A cysteine, flanked by leucines and charged side chains, marks the helical site addressed here on the chemotaxis protein methyltransferase CheR from Burkholderiales. The binder is a 69-residue minibinder. Every structure, and every gain, loss or tie described, is computed rather than measured.

Target sequence: MGVEGMQAQAAGDLVVLVVDDNVDAADSLRCLLELLGCTAVTAYDGPSAVQLAAQARVQLAIIDLDLPGFDGCEVLRRLKSDASLAPERAVCLTGQGRSADRQRCLNAGFDEFWSKPLKMTDLSRALVSSQEAMRARLGQRGAVVLDADATERAR

Starting binder sequence: SLSPEEEELLERFIFRALKRRFPHYSDEEVFELFREQFENEDLEIIFNAFRKLRGMTPEELRRFLREFQ

Predicted starting complex, target first:
């Protein structure tokens, strides 16, 4: 009987969309995300990103600003035009880091703006925050107080 | 800060995953890709993210990594 009456908890099935025309970078990030327990989907251009988002409910989108064809801002605009495609959170990733790019990303509706190269501190924070938000909506309590209490005082 | 064993276990786990994703790459090409994406300082960050995202204690994650060798 393959009936799945209870999963061992939907532990970390955070769906992350990665959009980057650098295939090795996108696929390497996908690999890391999958290792961490996320479901990762990768697209290498704008139209593919929109198509893939239709196949999965995305919690976090990490979208390179500079893409062939239509850019990352246009990708996000198209995703947000349909509630079934809209990610819960979107991050713009760019190699330039100029203030004009930041403003463009904010105007397009990105929640965060990151400079390349991708920093593991930014990624880790975004993944953990997105998972905590997802779990809170599912009634899951999993938030750990920040490490001020890491010393295990009671023991 | 990760012990040398924890670092090695995590590096090997990541390396094997990259080899599966890039089956046409040589070991040297996969090492280069790993070095382009991750620095040694990133390993502790990745370890902690791994633990939190999968709901493991540090001890559980160490055991998990050892068992997948």
């Amino acid at each position: 009987m393959g009936v799945e009456g209870m999963q061992a908890q939907a532990a970390g099935d955070l769906v992350v969309l990665v959009v980057d025309d650098n295939v090795d970078a996108a696929d390497s990030l996908r690999c890391l995300l999958e290792l961490l327990g996320c479901t990762a989907v990768t697209a290498y251009d704008g139209p593919s990103a929109v198509q893939l988002a239709a196949q999965a409910r995305v919690q976090l989108a990490i979208i390179d600003l500079d893409l062939p064809g239509f850019d990352g801002c246009e990708v996000l605009r198209r995703l947000k035009s349909d509630a079934s495609l809209a990610p819960e959170r979107a991050v713009c990733l760019t190699g330039q880091g100029r203030s004009a790019d930041r403003q463009r990303c904010l105007n397009a509706g990105f929640d965060e703006f990151w400079s390349k190269p991708l920093k593991m501190t930014d990624l880790s924070r975004a993944l953990v925050s997105s998972q905590e938000a997802m779990r809170a909506r599912l009634g899951q309590r999993g938030a750990v107080v920040l490490d001020a209490d890491a010393t295990e005082r009671a023991r | 800060s990760l012990s040398p064993e924890e670092e090695e276990l995590l590096e090997r786990f990541i390396f094997r995953a990259l080899k599966r994703r890039f089956p046409h790459y040589s070991d040297e090409e996969v090492f280069e890709l790993f070095r382009e994406q991750f620095e040694n300082e990133d390993l502790e960050i990745i370890f902690n993210a791994f633990r939190k995202l999968r709901g493991m204690t540090p001890e559980e994650l160490r055991r998990f990594l050892r068992e997948f060798q």

At the start, the binder's first helix and the following loop lie along the target helix spanning D24 to L36. Its third helix reaches from target L36 across a second stretch, M120 to Q131. Each candidate is made from, and compared with, the template, meaning the best design so far.

For this binder, R54I is predicted to hinder binding severely. R54, on the third helix, hydrogen-bonds to the backbone of target L35 and rests against L36 and G37. Isoleucine cannot donate that bond, which may explain why the candidate finds no reliable placement.

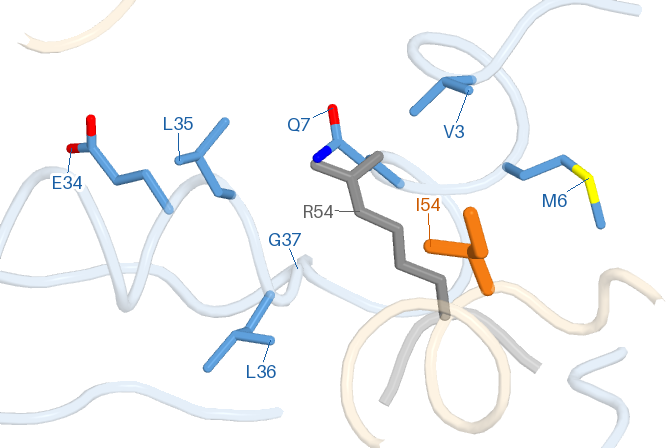
R54I near target L35, L36 and G37, with the old side chain gray, the new one orange and target residues blue. Throughout, dashed lines are the polar contacts of just the one model drawn; the text counts only contacts that most of the models share.

If I14N, A17P, D42E and A49L are tested together, the candidate should come out far behind the template. Binder I14 and A17 originally touch target L35, while D42 meets target M120 and A49 meets S124. No dependable complex emerges. A proline within the first helix and a polar group facing leucine are both plausible causes.

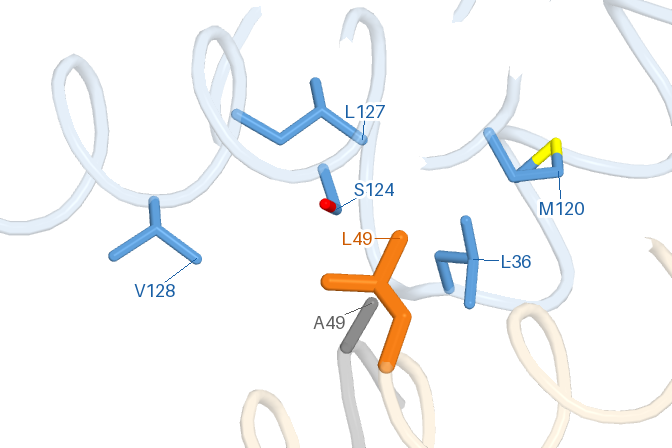
A49L near target L36, S124 and V128.

Relative to the template, L18P makes the predicted interaction much weaker. L18 lies against target S28 and C31, whereas the candidate's position is uncertain. Proline probably removes that packing and also distorts the first helix.

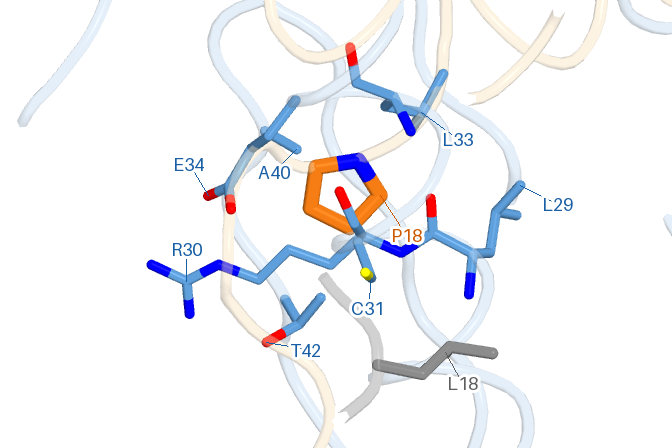
L18P near target R30, C31 and E34, with the variant overlaid on the earlier pose.

After E39K, the predicted affinity is higher. The loop residue E39 has no lasting target contact, but K39 leans on target P117 and forms a backbone-to-backbone hydrogen bond with L118. That bond needs no particular side chain, so lysine may act by repositioning the loop. This candidate becomes the template.

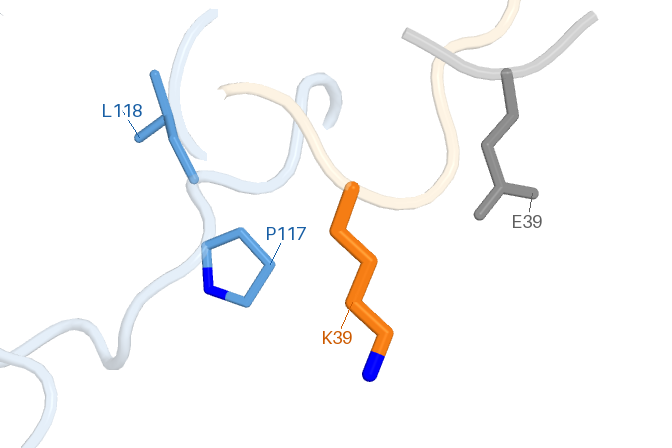
E39K near target P117 and L118, with the old binder overlaid on the new pose.

For the F50I variant, computed affinity rises. Both side chains touch target L36 from the third helix. Elsewhere, binder R21 gains contact with target R30 and binder D42 with M120, while binder Q37 leaves target A25 and binder F38 leaves S28 and L29. The smaller isoleucine may let the helices settle differently, though the contacts give no clear cause. F50I is carried forward.

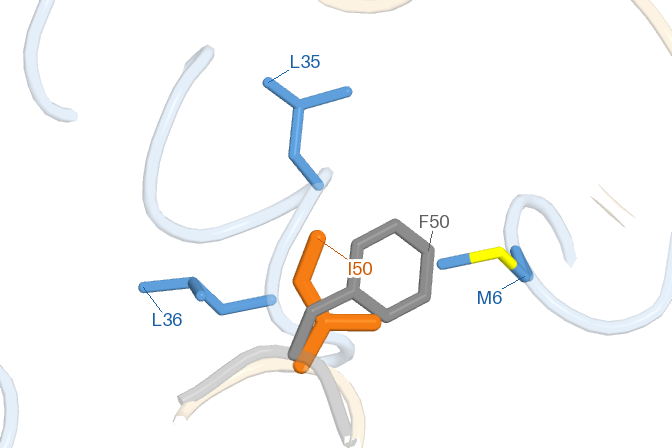
F50I near target L35 and L36, with the old binder overlaid on the new pose.

For this binder, A49L alone is predicted to be roughly binding-neutral. Alanine only grazes target L36 and S124, while leucine sits against them, and binder I50 now reaches target L35. Losses may offset this, as binder A17, Q37 and I45 part from target L35, S28 and T121, respectively. The template is unchanged.

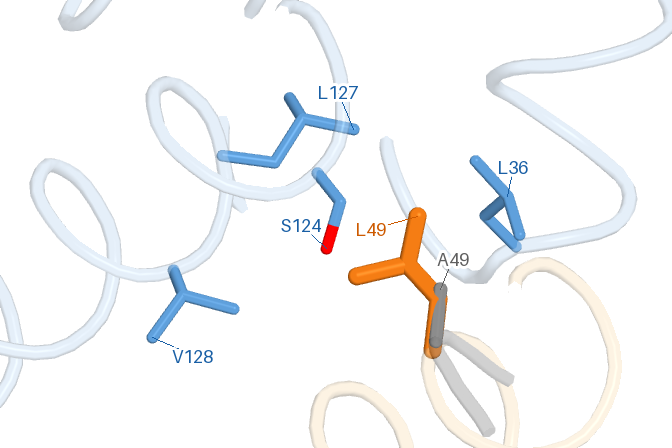
A49L near target L36 and S124.

If R21E, A49L, R51L and K52R are tested together, they should come out ahead of the template. On the first helix, R21 sits beside the like-charged target R30. E21 forms a salt bridge with it and touches C31, although it lies near the acidic D27 and E34. R52 keeps the lysine's contact with target V128 and adds a salt bridge to E132. L49 again meets target L36 and S124, and position 51 stays clear of the target. Better charge pairing is a likely explanation, but no single edit can be credited. All four enter the template.

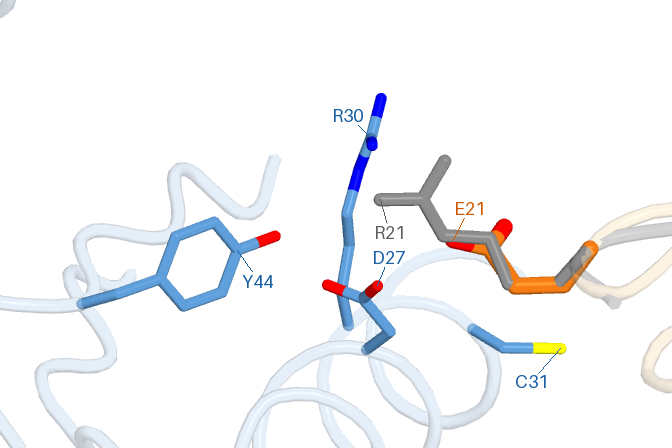
R21E near target D27, R30 and C31.

Relative to the template, L33Y makes the modelled interaction neither clearly stronger nor weaker. On the second helix, leucine only brushes target D24 and S28, whereas tyrosine contacts and hydrogen-bonds to S28. Binder L18, Q37 and I46 meanwhile lose target C31, S28 and L32, respectively, possibly cancelling the benefit. The edit is not kept.

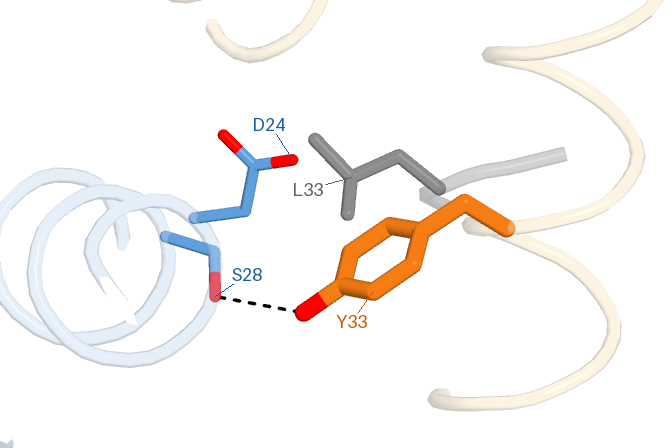
L33Y near target D24 and S28.

After E21R, D27E, L53Q and P58E, the predicted affinity is lower. R21 bridges to target E34 but again faces the positive R30. Q53 hydrogen-bonds to target Q131 and, through its backbone, to G12, yet gives up the leucine's packing with L36 and L127. Binder positions 27 and 58 make no sustained contact before or after. The new polar bonds apparently do not repay these losses.

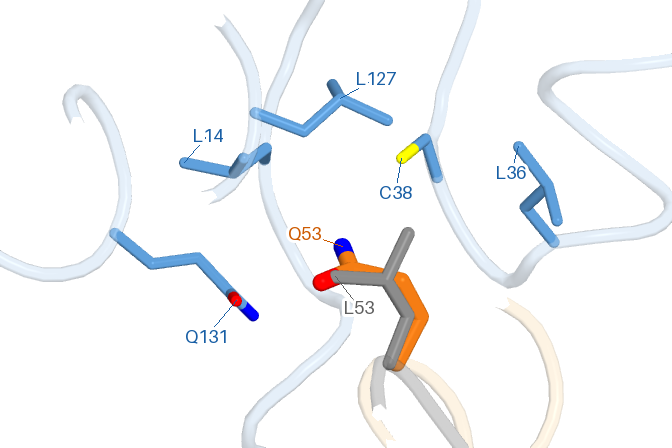
L53Q near target L36, L127 and Q131.

For the E21L variant, computed affinity falls. Leucine still touches target D27 and C31, but the salt bridge to R30 disappears. Since removing the like-charge contacts with target D27 and E34 does not compensate, the bridge appears to be worth more than those repulsions cost.

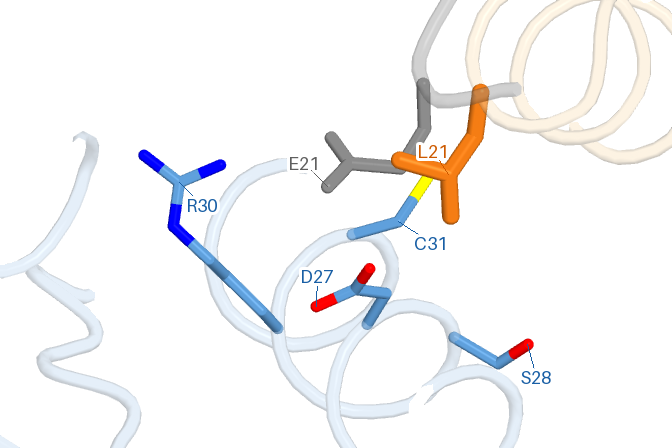
E21L near target D27, R30 and C31.

For this binder, I50E is predicted to hinder binding greatly. Glutamate reaches target L35 and L36 just as isoleucine does, but placing a charge against leucines probably costs water contacts with no partner in return. Binder R54 also loses its hydrogen bond to the backbone of target E34.

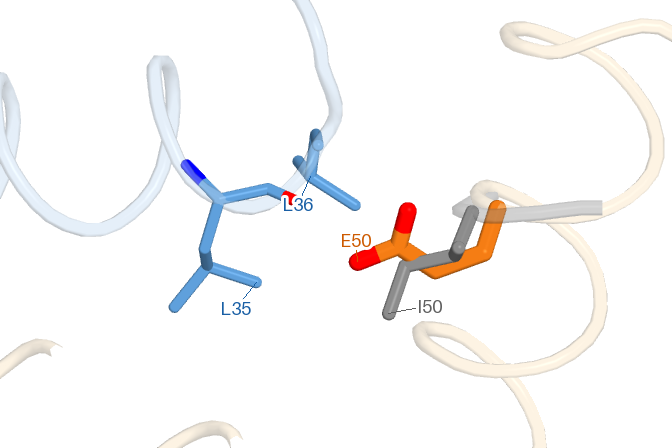
I50E near target L35 and L36.

If L51Q is tested, it should come out behind the template. Neither side chain steadily touches the target, so direct contacts do not explain the result. Binder L18, Y25 and Q37 lose contacts with target C31, D24 and S28, respectively, suggesting an indirect effect on the binder's shape.

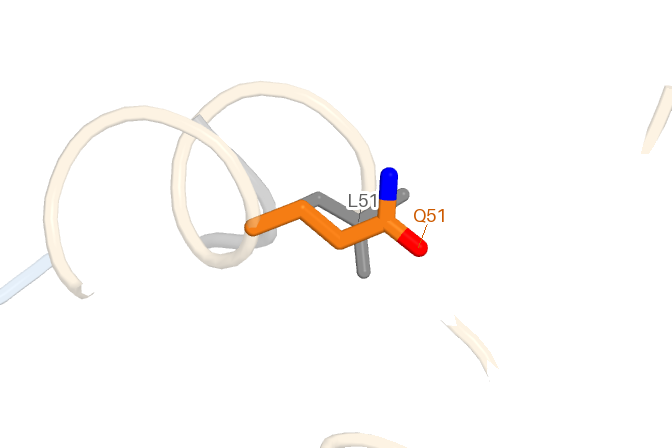
L51Q, with no target residue close enough to be drawn.

Relative to the template, F22D, Y25F, F38Y and R54N together make the predicted interaction far weaker. All three edited loop positions disengage: 22 from target D24, D27 and S28, 25 from its hydrogen bond to D24, and 38 from L32 and M120. N54 bonds to the backbone of target L36 instead of E34 and L35, and binder E21 loses its salt bridge. Repulsion between the new aspartate and the acidic target patch may contribute, but the edits cannot be separated.

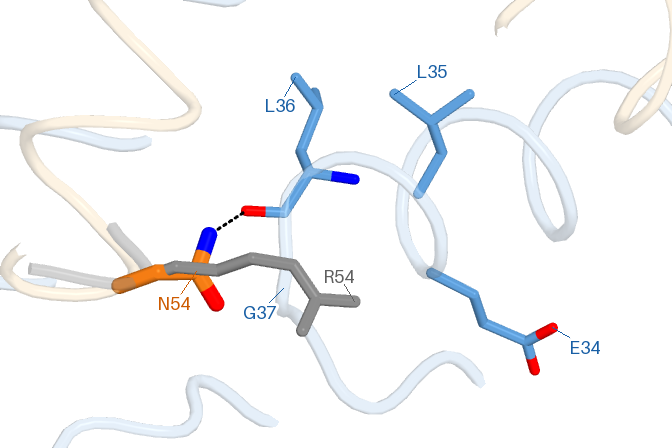
R54N near target E34, L35, L36 and G37.

After E21S, F22Y, Y25N and D42V, the modelled affinity is much lower. S21 touches only target C31, forfeiting the R30 bridge, and N25 no longer reaches target D24. Y22 trades the phenylalanine's broad packing for hydrogen bonding to target S28, while V42 keeps the contact with target M120. The loss of polar partners seems a likely contributor.

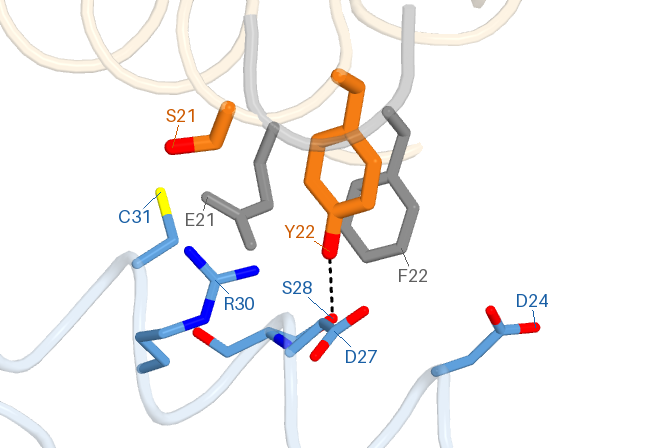
E21S and F22Y near target D24, S28, R30 and C31.

For the A17S variant, predicted affinity stays about level. Alanine and serine each only skim target C31 and L35, so a small polar group appears tolerable at this marginal first-helix position. The template stays as it is.

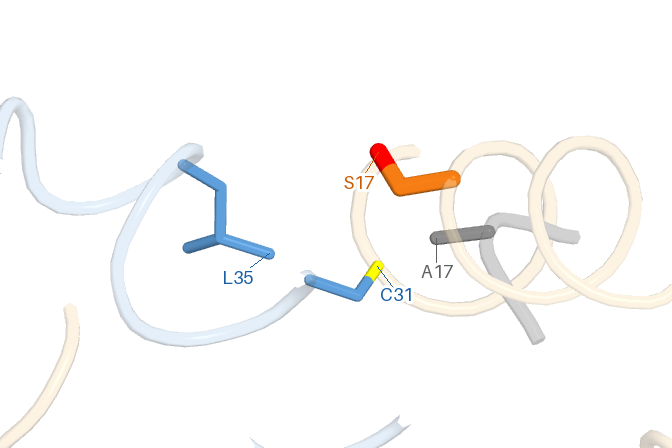
A17S near target C31 and L35.

For this binder, F22N, I45L, L49F and I50L together are predicted to hinder binding severely. In the template, F22 covers target D24, D27 and S28, I45 meets M120 and T121, L49 meets L36 and S124, and I50 meets L35 and L36. The candidate has no trustworthy bound arrangement. Losing the loop's aromatic ring or reshaping the third helix's hydrophobic face could each be responsible.

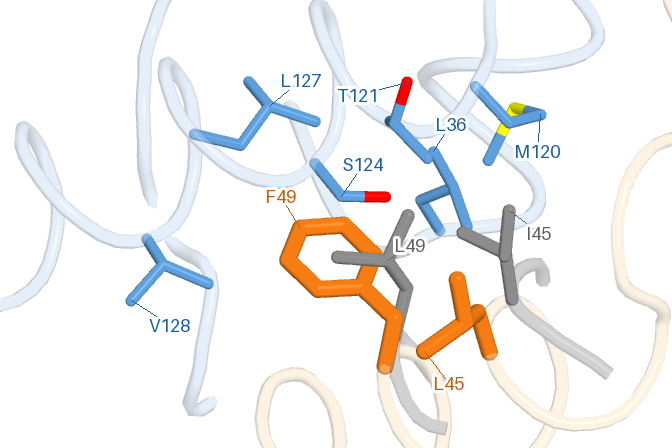
L49F and I45L near target L36, M120, T121 and S124.

The best design overall carries R21E, E39K, A49L, F50I, R51L and K52R. It is predicted to bind far better than the start, with a confidently modelled interface, although the K39 contacts seen earlier are not among its steady ones.

Final binder sequence: SLSPEEEELLERFIFRALKREFPHYSDEEVFELFREQFKNEDLEIIFNLILRLRGMTPEELRRFLREFQ

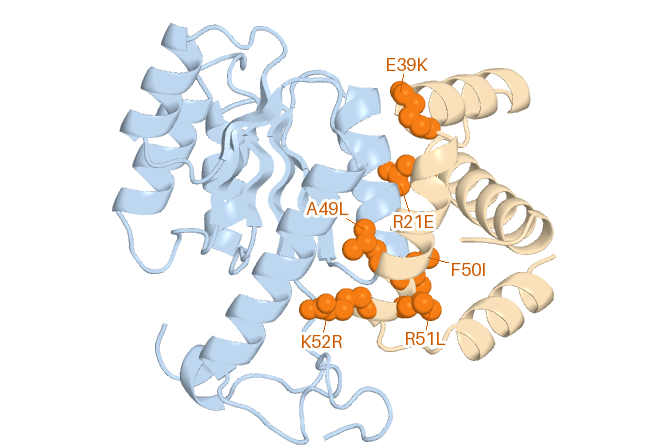
The final complex, with the target pale blue, the binder pale orange and side chains that differ from the start as orange spheres.

For this target, the predictions favor a hydrophobic center with well-placed polar partners around it. Target L35 and L36 are covered by nonpolar binder residues at 13, 14, 49, 50 and 53, with isoleucine preferred to phenylalanine at 50. Binder L18 covers target C31, and F38, I45 and I46 cover M120. At the edges, the predictions favor glutamate at binder position 21 for target R30 and arginine at 54 for the backbone of target E34 and L35. Binder F22 and Y25 against the target's D24 patch, and R52 facing E132, also belong to the favored design, although they are changed only in combinations. Lysine at 39 and leucine at 51 are preferred for reasons that may be indirect.

The predictions argue against proline in the first helix, charge against the target's leucines, and removal of the polar groups at 21 and 54. Extra contacts at 33 or 49 alone bring no clear computed gain when others slip away.